# A nanobody against a bacterial four helix bundle protein

Our target is a bacterial four helix bundle protein: MQKSSFEDLQVLQLAEKLADMIWDIVISWSYFEKDTLGKQIIHSVDSIGANIAEGAGRHNYQNNQRFVKIARGSLHETKYWLKRAYSHKLMTNEQLNRLEPIINDLSPKLNAYLNYLDKAAKTQRKNDH

Our starting nanobody, numbered sequentially along its chain: QVQLVETGGGLVQAGGSLRLSCAASGNISSINIMGWFRQAPGKQRELVAAINDNLITYYADSVKGRFTISRDNTKGSVYLQMNSLKPEDTAVYYCAALGRGGDINDWQYWGRGTQVTVSS

Structure prediction before any mutation:
Amino acid sequence: MQKSSFEDLQVLQLAEKLADMIWDIVISWSYFEKDTLGKQIIHSVDSIGANIAEGAGRHNYQNNQRFVKIARGSLHETKYWLKRAYSHKLMTNEQLNRLEPIINDLSPKLNAYLNYLDKAAKTQRKNDH
Amino acid sequence: QVQLVETGGGLVQAGGSLRLSCAASGNISSINIMGWFRQAPGKQRELVAAINDNLITYYADSVKGRFTISRDNTKGSVYLQMNSLKPEDTAVYYCAALGRGGDINDWQYWGRGTQVTVSS
Repeated sequence: MQKSSFEDLQVLQLAEKLADMIWDIVISWSYFEKDTLGKQIIHSVDSIGANIAEGAGRHNYQNNQRFVKIARGSLHETKYWLKRAYSHKLMTNEQLNRLEPIINDLSPKLNAYLNYLDKAAKTQRKNDH
Repeated sequence: QVQLVETGGGLVQAGGSLRLSCAASGNISSINIMGWFRQAPGKQRELVAAINDNLITYYADSVKGRFTISRDNTKGSVYLQMNSLKPEDTAVYYCAALGRGGDINDWQYWGRGTQVTVSS
């Protein structure tokens, strides 16, 4: 049926690592900063893993693909909020440099996973008829 | 900080079944992924099955359809149901665990292993 995917575990592990590192940064911010920018960045970064997990629970590749596309969008949103946090002096260069390798690993893996799911979804639709 | 203890290994005839259990103790809330590796004589250790705390699973092609991994997050236990066993499944089976932030290619915690022998 659906192929068991090492990629699901890989991208989810990376997404959770990113989210935990960003949590450790945001938890030290003031209440105002947490309540504004912190909410935005935590929501977007947590959405990456949440949507990967949701898609992995689906029965067909098209539904899985839809959630993984949302996860990719959440990664782009997270990168936007990180730039905003940096411009507000809430992020140091050292903190961004620690996040960068994880983002640079996660982004191409999400794209590769989406390419796999796209091909699998097209095959599944043909086999349904 | 995390200890893993395997049970359920043994000798079984080809076509038979075994159920392996792995109990985790210590800081089990830090564990994200649990899994089973095996090492047959003269071979490299290989990942057989894995399951994370959201119950997303992975199976090696050689066991897909015959083995089922399951997890009890409240007990910190992982199980491997092995059906339709073949002599080539003979190996020492190791429970392993990986915490959040860990590298899935370098698992952090390992049990001592349990021998599974499948006779023809």

The structures and binding effects that follow may be plausible, but all are computed and none is measured.

## CDR2 and CDR3 along the target's helices

We begin with I56Y, in the binder's CDR2. This variant is a weaker predicted binder than the starting design, which remains our baseline. The isoleucine nestles against target L9, A53 and A56, while the tyrosine variant cannot be placed reliably. A large ring may simply not fit there.

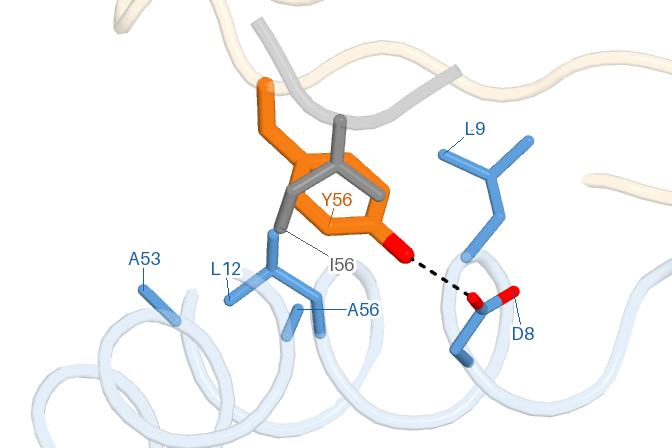
I56Y near target L9, A53 and A56, with the old side chain in gray, the new one in orange and target residues in blue. Each close-up shows one of several predicted models, with close polar atoms joined by dashes; the discussion ignores those that don't recur across predictions.

Next is N105D, in CDR3. The variant is predicted to bind the target better, and becomes the baseline. The asparagine just grazes target F6, and the aspartate grazes both F6 and Q10. We have added a negative charge at the edge of the interface, but such light contacts don't explain the gain.

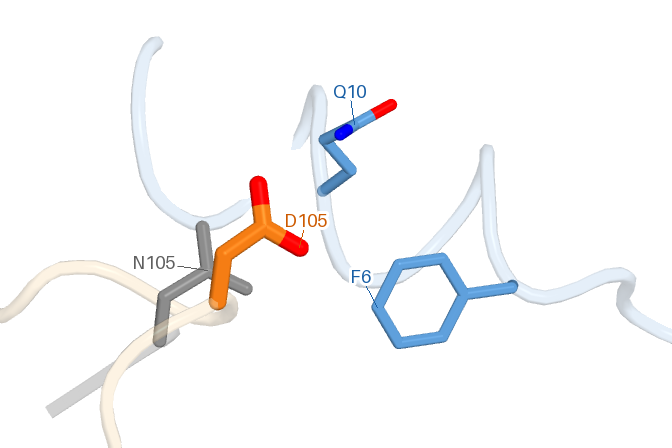
N105D beside target F6 and Q10.

Back in CDR2, the prediction for N54L places it above the baseline, so we carry it forward. The asparagine brushes target E16, whereas the leucine brushes L12 and A53, plausibly better company for a nonpolar side chain. Binder Y59 also regains a backbone hydrogen bond to target S4 that the starting design had.

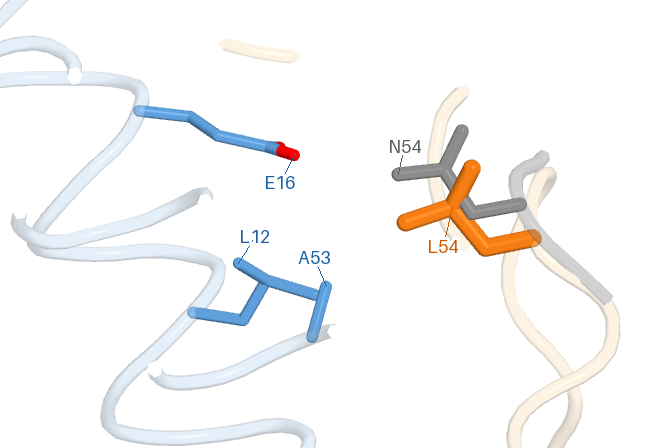
N54L with target L12, E16 and A53.

With R100Y, in CDR3, predicted binding comes out weaker than for the baseline. The arginine forms a salt bridge with target D20. Tyrosine has no positive charge to offer and only skims target Q13 and E16, so the lost charge pair is the likely cost.

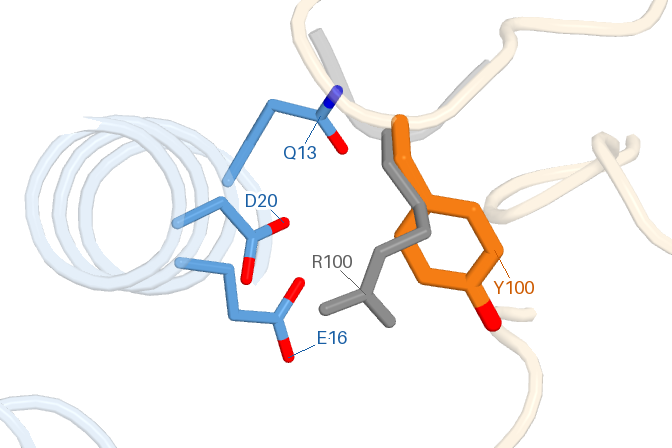
R100Y with target Q13, E16 and D20.

## Backbone contacts and the target's N-terminal end

The T57S/G99R variant is a far weaker predicted binder than the baseline. In CDR2, T57 makes a backbone-to-backbone hydrogen bond with target S5, and in CDR3, G99 has a backbone hydrogen bond to target Q13. The variant finds no dependable binding position. Crowding from the arginine is plausible, but we can't separate the two mutations.

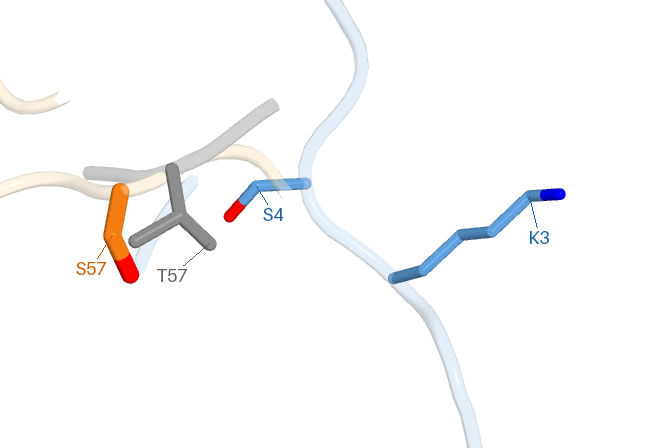
T57S near target K3 and S4.

The I33F/Y58W variant is expected to bind the target much worse. I33, in CDR1, rests against target Q13, and Y58, in CDR2, against target S5 and F6. With both side chains enlarged, the modelled complex becomes uncertain. Either ring could be too big for its space.

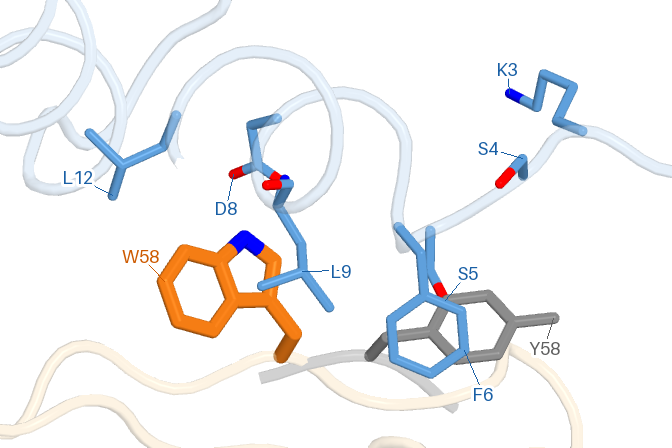
Y58W near target S5, F6 and L9.

Predicted binding for I56L/G101D falls below the baseline. At binder position 56, leucine keeps the contact with target A56 but loses L9. In CDR3, D101 retains the glycine's backbone hydrogen bond to target K17, without adding a salt bridge. Binder Y59's bond to target S4 also goes. Moving the branch of a side chain may loosen its fit, though the aspartate could share the blame.

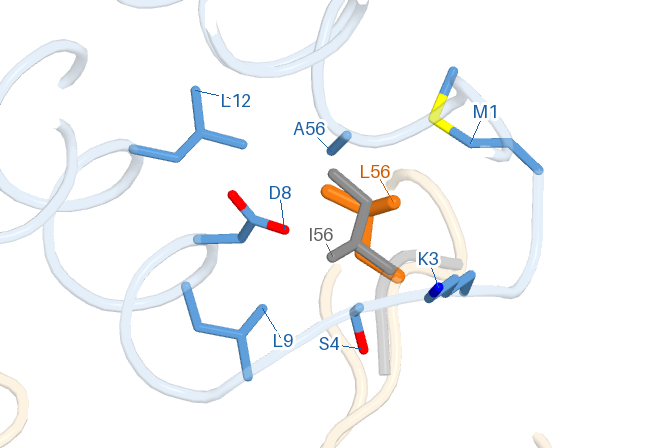
I56L with target L9, L12 and A56.

With Y59E, in CDR2, computed binding is about equal to the baseline, which we keep. The tyrosine lies against target S4 and has a backbone hydrogen bond to it, while the glutamate only brushes target K3. Notice that a visible contact can disappear at little apparent cost.

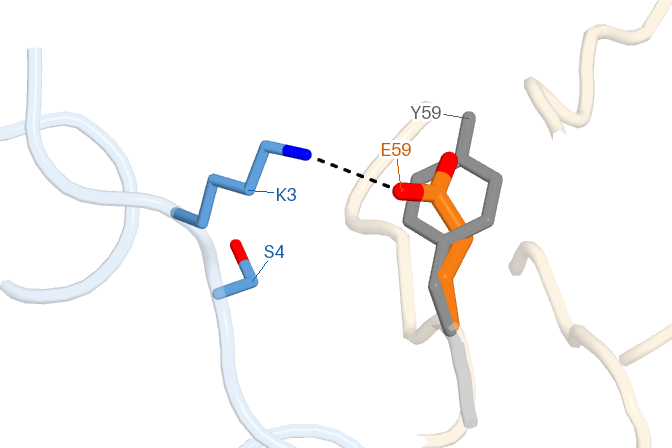
Y59E beside target K3 and S4.

The Y58F/Y59M variant is predicted to be much like the baseline in binding, and we don't adopt it. Binder F58 sits against target S5 and F6 as the tyrosine does, suggesting that the ring matters more than the hydroxyl. Binder M59 makes no lasting contact, so again the interactions with target S4 look dispensable.

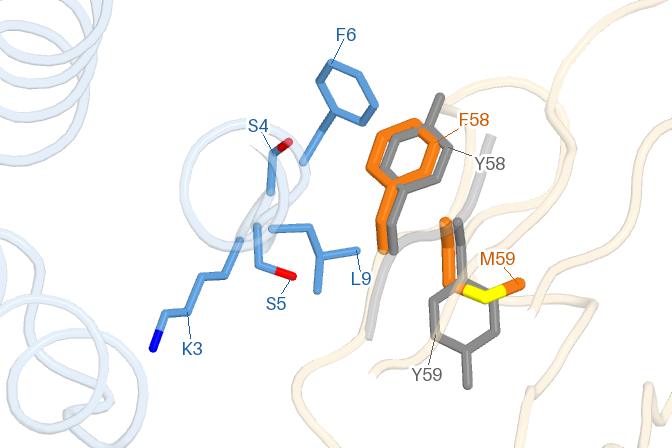
Y58F/Y59M with target S4, S5, F6 and L9.

## Around the target's F6, L9 and L12

The A50P/I104L variant binds the target far worse in the prediction. A50, in CDR2, lightly touches target L9, and I104, in CDR3, fits against target F6, L9 and Q10. The variant has no trustworthy placement. Proline could distort the binder's backbone, or leucine could be the wrong shape for this patch, and this round can't tell us which.

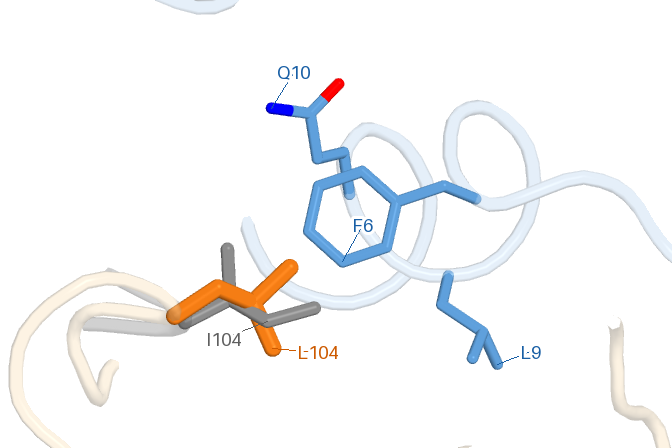
I104L near target F6, L9 and Q10, with the variant laid onto the earlier design's pose.

Modelling L54M, in CDR2, puts its binding below the baseline. Yet methionine presses more fully against target L12 and A53 than leucine does. Binder Y59 loses its bond to target S4, but we have seen that loss tolerated, so the contacts leave this result largely unexplained. More contact need not mean a better design.

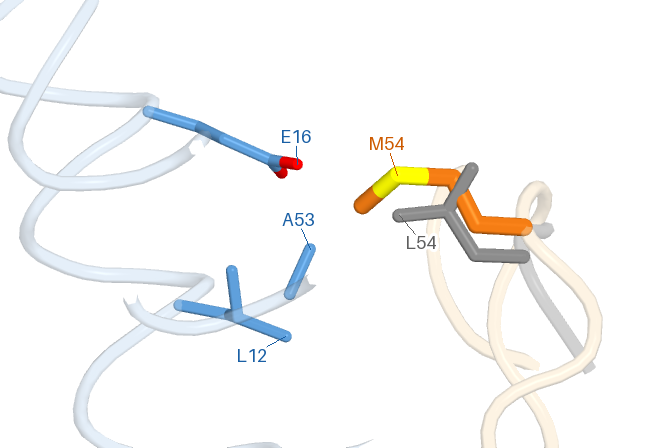
L54M with target L12, E16 and A53.

With L55G/Y58F, both in CDR2, predicted binding comes out stronger, and this becomes the baseline. Neither leucine nor glycine at 55 holds a contact with the target, and F58 keeps the tyrosine's contacts with target S5 and F6. Glycine might let the loop turn more comfortably. Still, neither mutation is tested alone, so the credit goes to the pair.

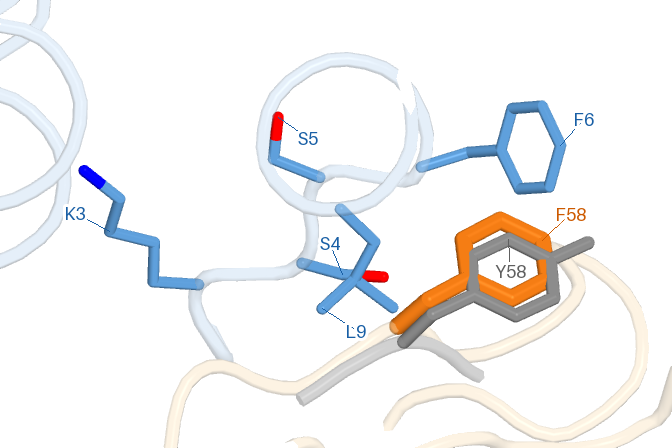
Y58F with target S5, F6 and L9.

## The polar stretch around Q13 and its neighbors

The G101H variant, in CDR3, is a weaker predicted binder than the baseline. Histidine keeps the backbone hydrogen bond to target K17, leans against that residue and hydrogen bonds to target D20. Binder I33 and R100 also gain contacts with target Q13. But R100 loses its salt bridge with D20, and as with R100Y, that loss may outweigh whatever replaces it.

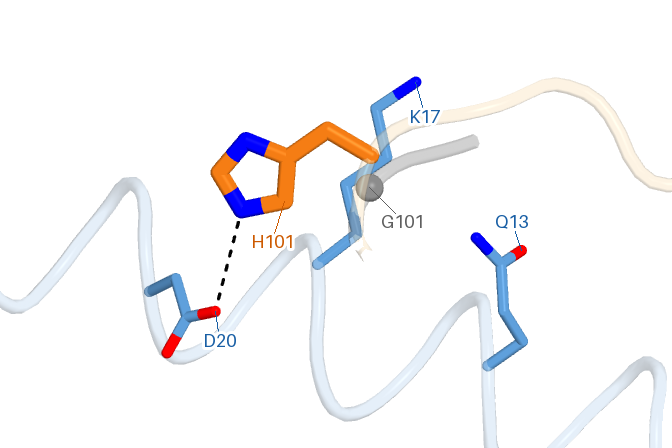
G101H with target Q13, K17 and D20.

The L98T variant, also in CDR3, is expected to bind the target far worse. The leucine makes only glancing contact with target Q13, yet with threonine the complex can't be modelled with confidence. So light a contact hardly explains this. Perhaps the leucine supports the loop's shape.

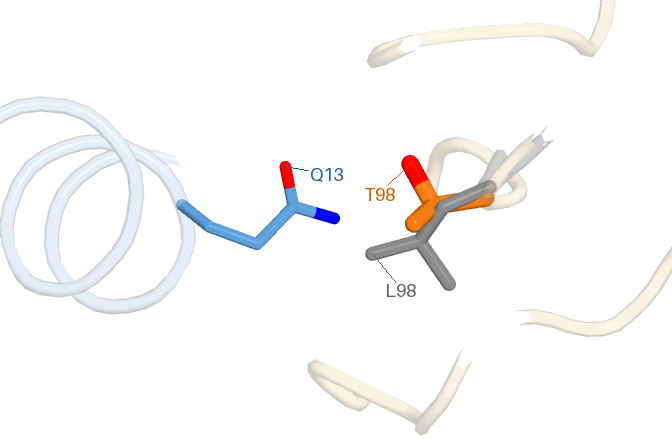
L98T near target Q13, with the variant laid onto the earlier design's pose.

Returning to CDR2, the prediction for I56T lands far below the baseline. The isoleucine sits against target L9 and A56, and the threonine variant has no reliable placement. Threonine is branched in the same way, but smaller and polar. Together with the tyrosine and leucine results, this suggests a site sensitive to both shape and nonpolar character.

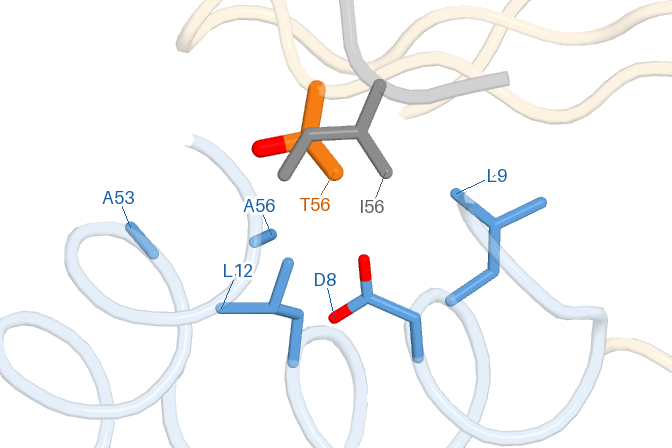
I56T near target L9, L12 and A56.

With N32F, in CDR1, computed binding comes out much weaker than for the baseline. The asparagine hydrogen bonds to target Q13 and E16, whereas the phenylalanine variant can't be positioned with any certainty. A bulky ring with no hydrogen-bonding groups probably suits these polar partners poorly.

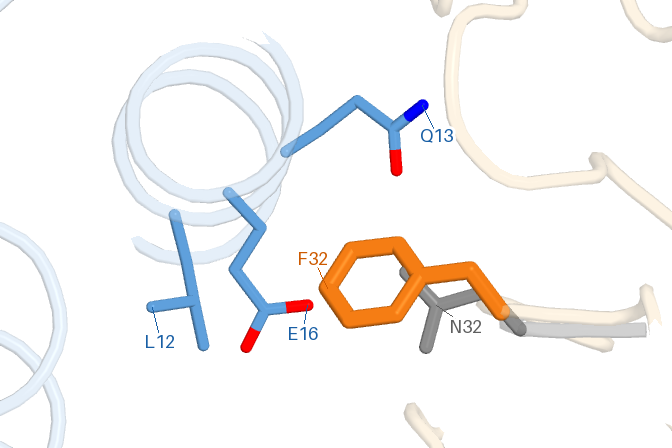
N32F near target L12, Q13 and E16.

The G99K/D105E variant, with both mutations in CDR3, is a far weaker predicted binder than the baseline. K99 loses the glycine's backbone hydrogen bond to target Q13. E105 does more than the aspartate, resting on target F6 and hydrogen bonding to Q10, but the whole binder shifts. Binder I33 gains contact with target L9 and Q13, and binder A50 with L9. Meanwhile, binder N32 loses its bonds to target Q13 and E16, and framework L47 leaves target F6. As with G99R, a long side chain at 99 is suspect, though neither is tested alone.

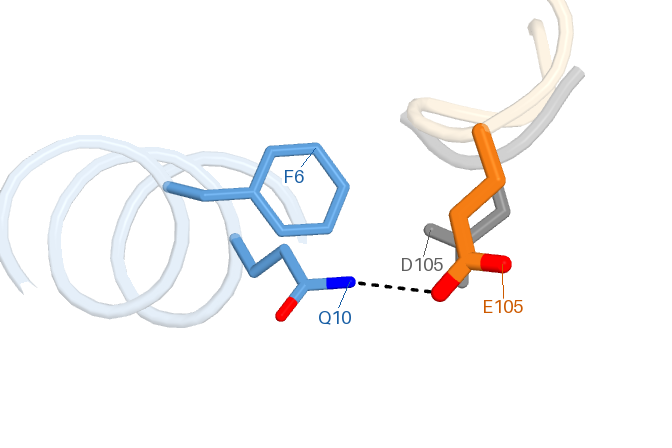
D105E beside target F6 and Q10.

## What this target wants from a binder

Our best design carries N54L, L55G, Y58F and N105D. It is predicted to bind far better than the start, with moderate confidence in the modelled interface.

Its sequence is: QVQLVETGGGLVQAGGSLRLSCAASGNISSINIMGWFRQAPGKQRELVAAINDLGITFYADSVKGRFTISRDNTKGSVYLQMNSLKPEDTAVYYCAALGRGGDIDDWQYWGRGTQVTVSS

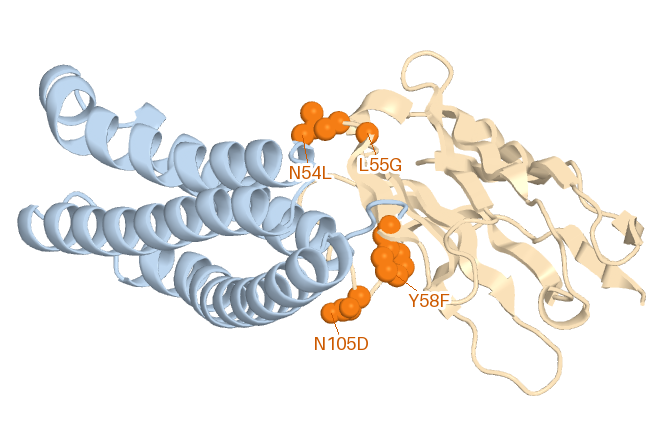
The final complex, with the target in pale blue, the binder in pale orange and the side chains that differ from the start as orange spheres.

The predictions favor closely fitted, mostly nonpolar side chains around the target's F6 and L9. Binder L47, F58 and I104 cover F6, while binder N52, I56 and I104 meet L9. Isoleucine is the preferred residue tried at 56, and leucine at 54, near target L12 and A53. Position 58 accepts either phenylalanine or tyrosine.

Along the target's polar stretch, they favor a small hydrogen-bonding side chain at binder position 32 for Q13 and E16, and arginine at 100 for D20. The binder's glycines at 99, 101 and 102 make backbone hydrogen bonds with target Q13 and K17, and no variant replacing G99 or G101 fares as well. Binder L98 is worth keeping despite its slight contact.

The edges appear more forgiving. Binder T57, Y59, G65 and F67 meet the target's N-terminal loop, where position 59 tolerates quite different side chains, and the gains come at peripheral positions.

The predictions argue against a large ring at 32 or 56, a small polar residue at 56 or 98, and extra contacts that come at the expense of the salt bridge to target D20.